Here is the target, a MarR-family DNA-binding transcriptional regulator from Gammaproteobacteria, possibly one domain of it: MMTIDKDKVFKNSRLTYRLETLANNAISANDPLFVEKLGCNIREMRILRLIDDHPGIEFNEIMRISGLDRSLVSRLIRSLLEKTLILRVNNTEDARRYGLFTTDTGKTCRQLGRELSDAAEALLLQPLEPAEVEQLKALLGRLLSWVRSDDYQTGVQAMYGSFRGREER
And here is the binder we start from, a 64-residue minibinder: MSKSLRAALKNWRKAKTIEETELVIAYLTWQARGQKNPKKKAGLEKKIKKLKKRLARLKAEAAQ

The two are predicted to dock like this:
Amino acid sequence: MMTIDKDKVFKNSRLTYRLETLANNAISANDPLFVEKLGCNIREMRILRLIDDHPGIEFNEIMRISGLDRSLVSRLIRSLLEKTLILRVNNTEDARRYGLFTTDTGKTCRQLGRELSDAAEALLLQPLEPAEVEQLKALLGRLLSWVRSDDYQTGVQAMYGSFRGREER
Amino acid sequence: MSKSLRAALKNWRKAKTIEETELVIAYLTWQARGQKNPKKKAGLEKKIKKLKKRLARLKAEAAQ
């Protein structure tokens, strides 16, 4: 048997690969519905929500909060502008600075997107019991706090000292 | 962006609709947050207060 069994690869993989694979599959399955019903995909919806929650948010703040690179954020913002879901207004004291704001259409789209996101979440979680969902959320939250901590970063730096690779002379 | 929204951003007194008034409030709030001159900041906050009263009135009228 020379065929690669992707189910077996997934089952034998480490946690970070499992989480990434789960997220990518769920996003890929739902993106066409978001585009059809809302006119924007899930990544665009995440940026739209950020702007709606923080009127006047600037480009660099979006990059920092989202963790996305400059070229991707630029494309998403341009797409939202073209769809008239957001608008950009220059700072009166510094014309090179822009604040981003949702339009009424953008607010409506964000509201419908929340409903669609809630439905997609419920479908994703359908095979789990309510207690399992609560435990999963708690465990993921604990791991997220840990990876954001200074202690985690210190642990990563310690591995540099432990993993010198092959012997060097 | 529509001409009426652009006009309202340049002169807050021109905000007539709920949408225009909400946008100008959000815009002036963003400007006030970045303003370091206390006198200019207070002026912006005064305009925001007046616009919030206008918004409340417009929303009450729309609910009738």

Now the site. On the target, the strands supply L87, R88, V89, N90, Y98, G99, F101 and T102. Loops add P55, G56, E58, N91, T92, E93 and T103, and helices add D104 and K107. So we have greasy patches, exposed backbone and a few charges, all close together.

The binder covers this mostly with its second helix. W30 sits in the middle, packing across G56, E58, N90, N91, Y98, G99 and F101 and hydrogen-bonding to the backbone of G56. Y27 packs on V89 and F101 and bonds to the backbone of N90. L23 and A26 also lean on F101, and L23 reaches L87. Q31 bonds to T92, and Q35, in the loop after the helix, bonds to E93. From helix 1, L9 packs on V89. At the other end of the site, E19 and E22 sit near D104, like charge facing like.

Everything I show, structures and outcomes alike, is computed, not measured, and an experiment could disagree.

Our first mutant carries W30→L, in the middle of helix 2. It is predicted to bind the target far less avidly than the parent, so the parent stays. W30 has that broad packing surface and the bond to G56's backbone; with L30, the model no longer finds a placement it trusts. Leucine is smaller and cannot make a side-chain hydrogen bond, which probably matters here.

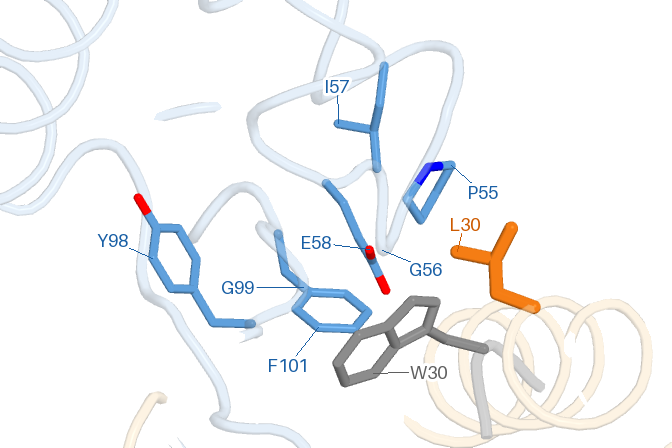
Close-up of W30→L, old side chain gray, new one orange and target residues blue, including G56, E58, Y98, G99 and F101. Throughout, dashed lines are the polar contacts of just the one model drawn; the text goes by what most predictions agree on, which may be fewer bonds.

Back to the parent, and to the start of helix 2, for E19→Y. Carrying this mutation, the complex with the target appears less stable than the parent's, by prediction, and the parent stays. E19 packs on D104 despite the like charge. Y19 still packs there and adds T103, while K40 gains a salt bridge with E93 and E22 no longer sits close to D104. On paper that looks like a gain, so the contacts don't explain the result.

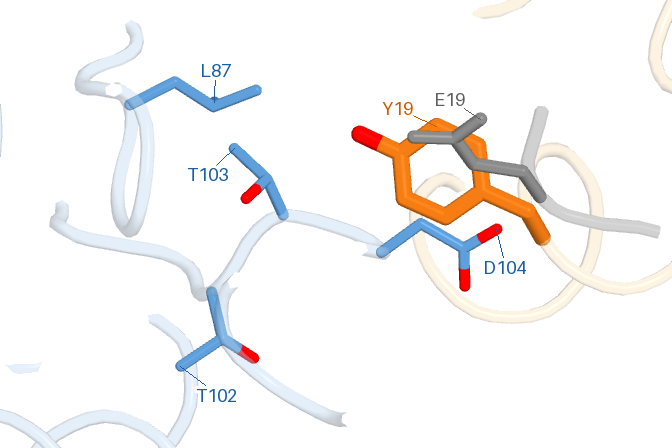
Close-up of E19→Y, with target residues L87, T102, T103 and D104.

The next mutant returns to the tryptophan, with W30→T. Predicted affinity for the target after this mutation: greatly reduced. The parent is kept. Threonine can hydrogen-bond, but it is far smaller than tryptophan, and the pose is lost again. The likely reading is that polarity alone can't replace the large aromatic surface lying over G56, G99 and F101.

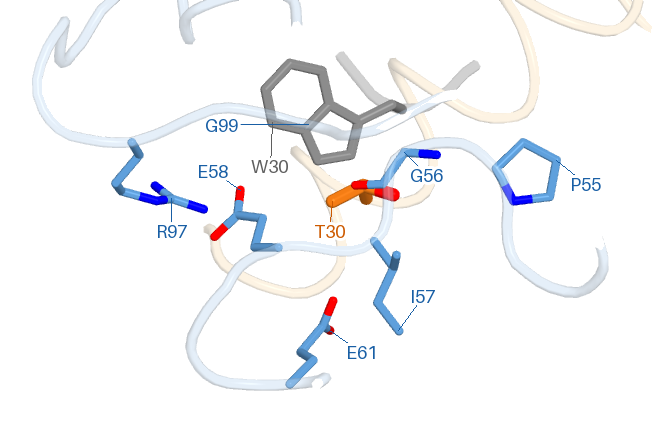
Close-up of W30→T, with target residues including P55, G56, E58 and G99.

Now a double mutant: L9→M in helix 1 and Q35→Y in the loop. According to the prediction, the pair makes the binder much worse at holding the target, and we keep the parent. L9 packs on V89 and Q35 bonds to E93; in the mutant, neither contact can be read with any confidence. With two mutations made together, we can't say which one does the damage.

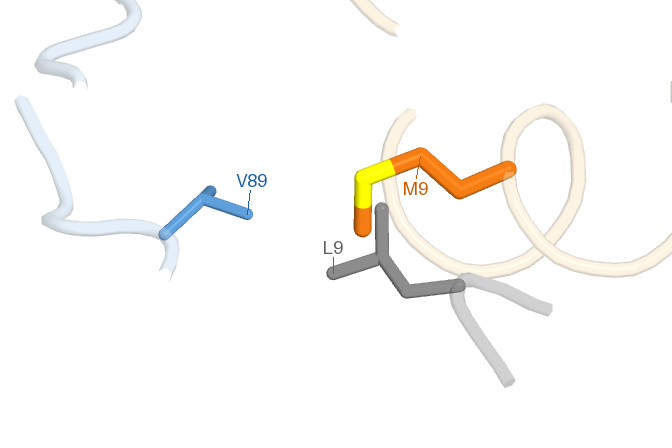
Close-up of L9→M, made together with Q35→Y, with target residue V89.

Another pair: L23→M in helix 2 and K40→Y in helix 3. Note on this one: predicted binding goes down, and by a lot, so the parent carries on. L23 packs on L87 and F101, while K40 only grazes E93. The mutant gives no reliable pose. It's tempting to blame the residue with more contact, but the pair doesn't separate them.

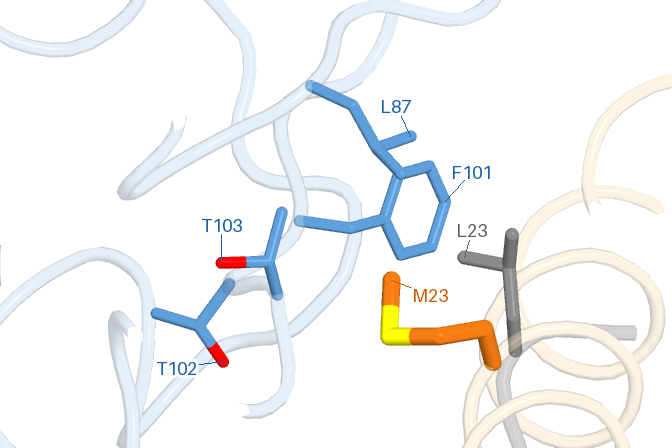
Close-up of L23→M, made together with K40→Y, with target residues L87, F101, T102 and T103.

Next, Y27→L, one mutation in helix 2. Taken on its own, it appears to disfavor binding strongly, again by prediction, and the parent stays. Y27 does two jobs: it packs on V89 and F101, and it hydrogen-bonds to the backbone of N90. Leucine could keep some of the greasy contact but not the bond. That loss may be why the model can't place the mutant with confidence.

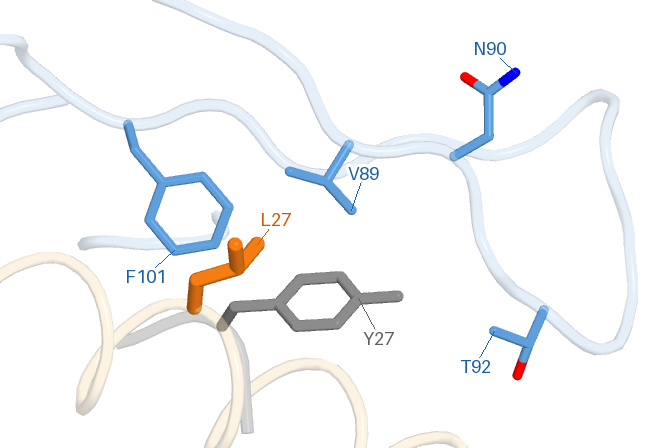
Close-up of Y27→L, with target residues V89, N90, T92 and F101.

The next mutant combines W30→T with R33→L, three residues further along the helix. It is predicted to bind the target far less avidly than the parent, which we keep. R33 only brushes P55 and G56, and the complex once more has no dependable pose. We've already seen W30→T do this alone, so the pair tells us little about R33, except that making it leucine doesn't rescue the threonine.

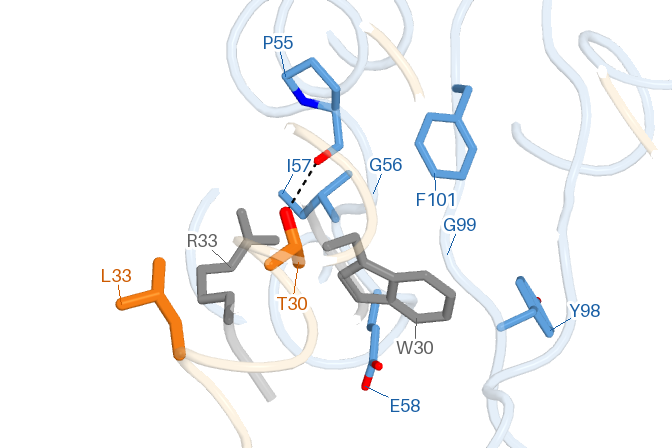
Close-up of W30→T and R33→L, with target residues including P55, G56, E58, G99 and F101.

Now A26→Y, in helix 2, facing F101. Carrying this mutation, the complex appears far less stable than the parent's in the prediction, and the parent holds its place. A26 is a small side chain resting on F101. Tyrosine is much bulkier, and the model can't settle the mutant against the target. My inference is that there's too little room for it here, even beside another aromatic ring.

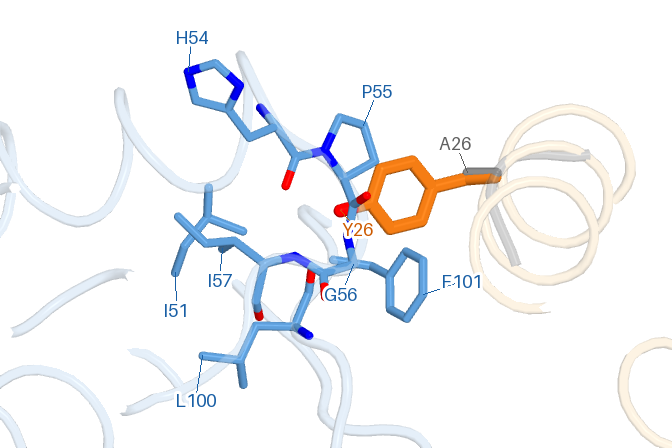
Close-up of A26→Y, laid onto the parent's pose, with target residues including P55, G56 and F101.

Another double: L9→Y in helix 1 with E19→S in helix 2. Predicted affinity after these two mutations: greatly reduced, so back to the parent. L9's packing on V89 and E19's contact with D104 both disappear into an uncertain pose. Serine does remove the like charge near D104, yet that doesn't save the mutant. Which mutation costs more, we can't tell.

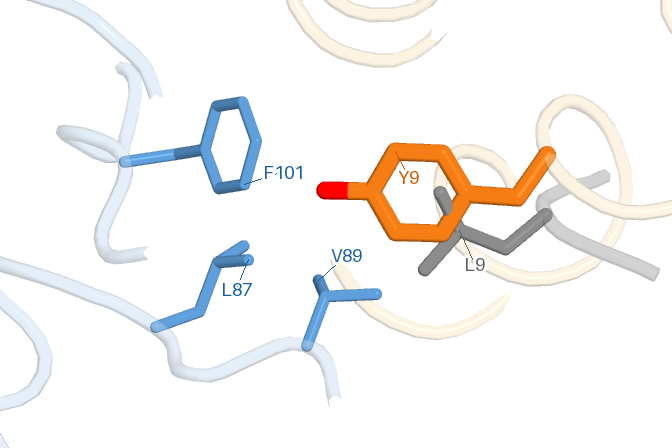
Close-up of L9→Y, made together with E19→S, with target residues L87, V89 and F101.

We return to position 26, this time with A26→D. According to the prediction, this mutation makes the binder better at holding the target, and the mutant becomes our new parent. D26 keeps the packing on F101 and adds P55, and E19 now hydrogen-bonds to the backbone of D104. Aspartate is much smaller than tyrosine, so it probably fits where tyrosine doesn't. The target's K107 is in the neighborhood, but the contacts show no salt bridge to it.

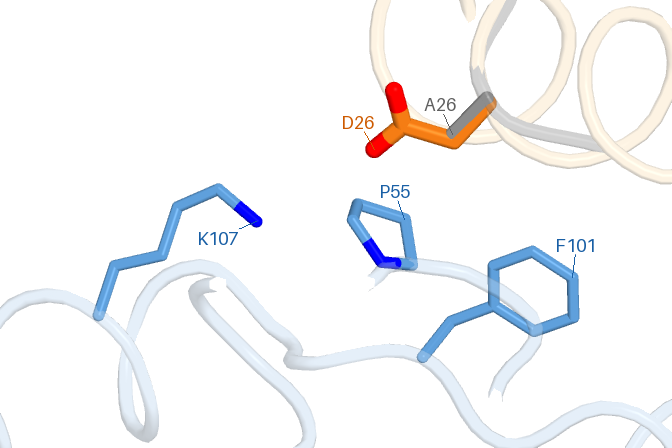
Close-up of A26→D, with target residues P55, F101 and K107.

On this new parent, W30→Y. The note here: predicted binding goes down, and the parent stays. In this parent W30 also hydrogen-bonds to E58. Y30 keeps that bond, gains others to N91 and to the backbone of G99, and holds much of the packing. But it loses Y98 and the bond to G56's backbone, and E19 and Y27 lose their bonds to the target's backbone too. A plausible reading is that the new bonds don't make up for those losses.

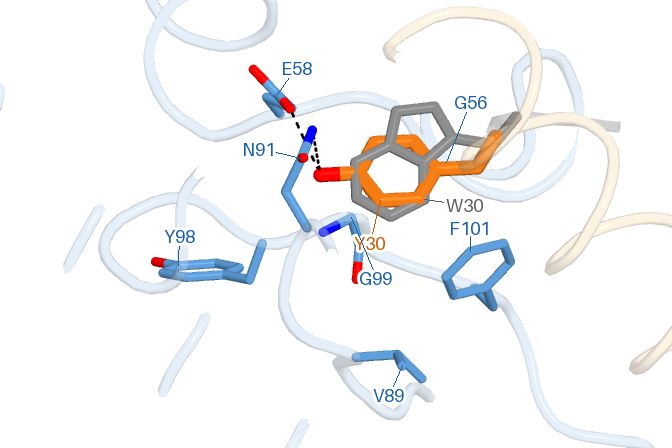
Close-up of W30→Y, with target residues including G56, E58, N91, Y98 and G99.

Next, a pair near E93: Q35→T in the loop and L44→Y in helix 3. Taken together, they appear to favor binding, by prediction, and this mutant is the new parent. T35 keeps the hydrogen bond to E93 that Q35 makes. L44 has no steady contact with the target, while Y44 just reaches T92 and E93. Elsewhere, Y27 gains a bond to T92 and Q31 packs on N91. The credit belongs to the pair, since neither mutation is tested alone.

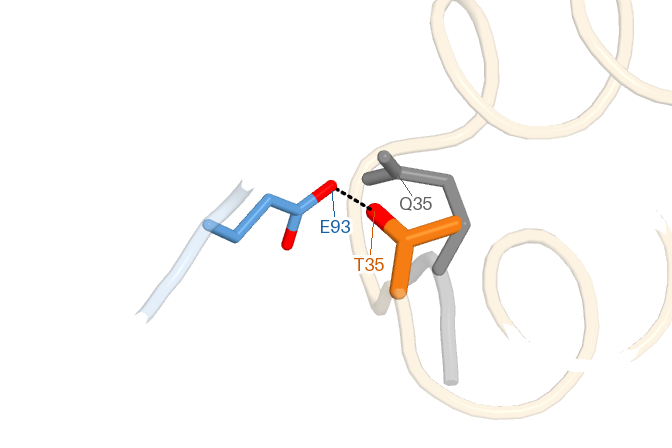
Close-up of Q35→T, made together with L44→Y, with target residue E93.

Now Q31→L, near the end of helix 2. This mutant is predicted to bind the target more avidly than the parent, so it takes over as parent. The packing partners don't change: Q31 and L31 both sit on N91 and T92. Y27 swaps its bond to T92's side chain for one to T92's backbone. Perhaps leucine, being greasy, gains more from being buried in that same contact than glutamine does.

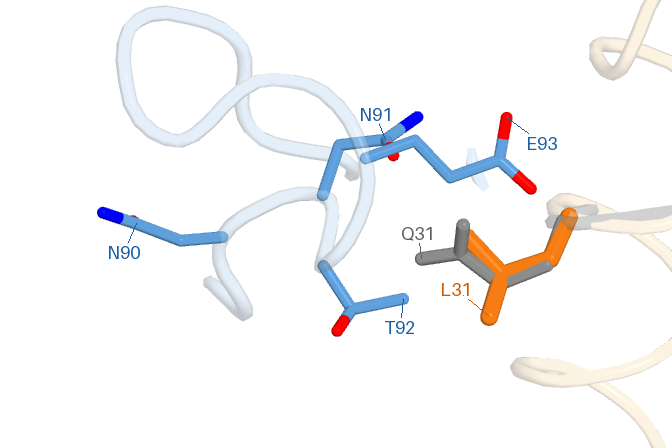
Close-up of Q31→L, with target residues N90, N91, T92 and E93.

On that parent, L23→I, in helix 2. Carrying this mutation, the complex appears about as stable as the parent's, again only a prediction, and we keep the parent. In this parent L23 makes only light contact with L87, F101 and T102; I23 keeps L87 and T102 and loses F101. The two side chains are the same size and similarly greasy, which fits a result that hardly moves.

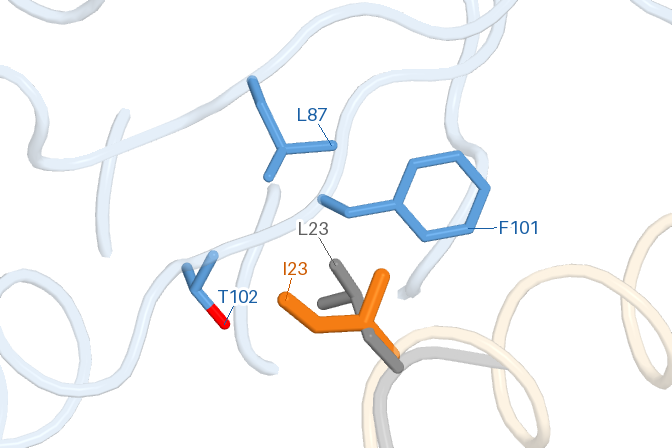
Close-up of L23→I, with target residues L87, F101 and T102.

Next, A7→K in helix 1 together with K46→R in helix 3. Predicted affinity for the target: essentially unchanged, and the parent stays. Neither position has steady contact with the target, before or after. The one difference is that M1, at the very start of the chain, now packs on L87, and that doesn't seem to count for much.

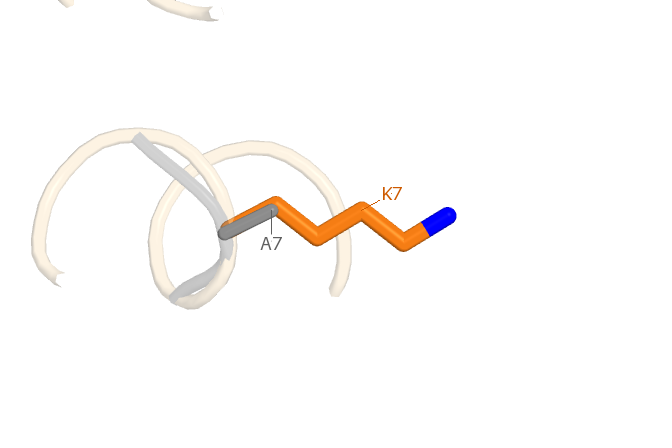
Close-up of A7→K, made together with K46→R, with no target residue close enough to be drawn.

Here is K46→R by itself. According to the prediction, it makes the binder neither better nor worse at holding the target, so the parent stays. Arginine keeps lysine's positive charge, and the position has no steady contact with the target in either form. A flat result is what we'd expect.

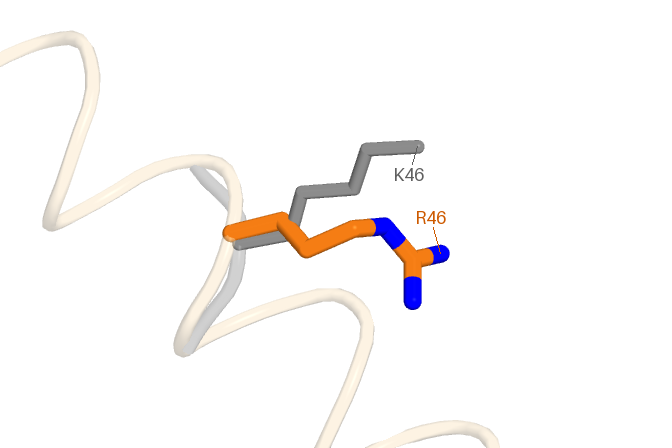
Close-up of K46→R, with no target residue close enough to be drawn.

And W30→F, on the same parent. Note on this mutant: predicted binding goes down sharply, and the parent is kept. F30 packs on every target residue that W30 does: G56, E58, N91, Y98, G99 and F101. What goes is the hydrogen bond to G56's backbone, which phenylalanine's side chain can't make. E19 loses its bond to D104's backbone, Y27 its bond to T92's, and L31 its packing on T92. So the packing alone probably isn't enough.

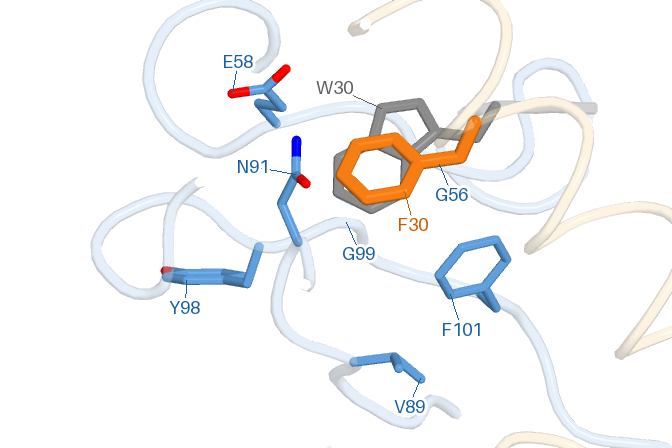
Close-up of W30→F, with target residues including G56, E58, N91, Y98 and F101.

That leaves our current parent as the best design overall, with A26→D, Q31→L, Q35→T and L44→Y, and a predicted binding far better than the starting design's: MSKSLRAALKNWRKAKTIEETELVIDYLTWLARGTKNPKKKAGYEKKIKKLKKRLARLKAEAAQ

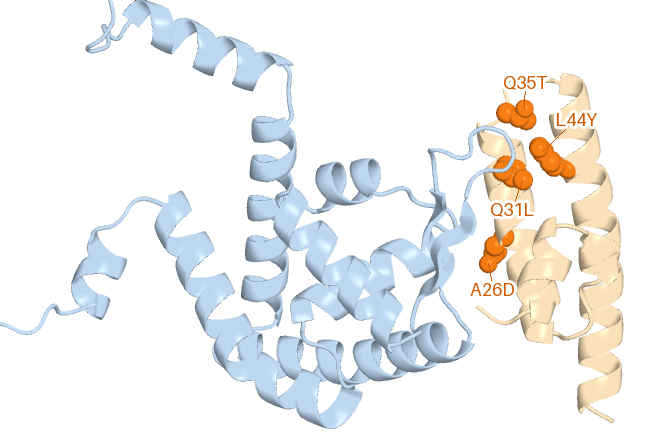
The whole final complex, target pale blue and binder pale orange, with the side chains that differ from the start as orange spheres.

So what does this target want from a binder? The predictions favor a tryptophan at position 30 above all. Leucine, threonine, tyrosine and phenylalanine all lose there, and none of them is seen to keep the bond to G56's backbone. It seems to take both the wide aromatic surface and that bond. Position 27 favors a tyrosine, which packs on V89 and F101 and bonds to the backbone of N90 and T92; leucine is the only replacement tried.

At 26, facing P55 and F101, the predictions favor keeping it small: aspartate beats alanine, and tyrosine fails badly. At 31, over N91 and T92, a greasy leucine beats glutamine. Near E93, side chains that can hydrogen-bond look useful, with T35 and Y44 both bonding to it in the final model, though they came as a pair.

Some lessons stay soft. Leucine at 23 can become isoleucine at no predicted cost, while methionine has only failed alongside K40→Y. Leucine at 9 and glutamate at 19 are best left alone for now: both changes at 9 came in losing pairs, and at 19 tyrosine loses alone and serine loses in a pair. Position 46, away from the target, hardly matters. What to avoid, then, is trimming the tryptophan, crowding position 26, or assuming that a longer list of contacts means stronger predicted binding.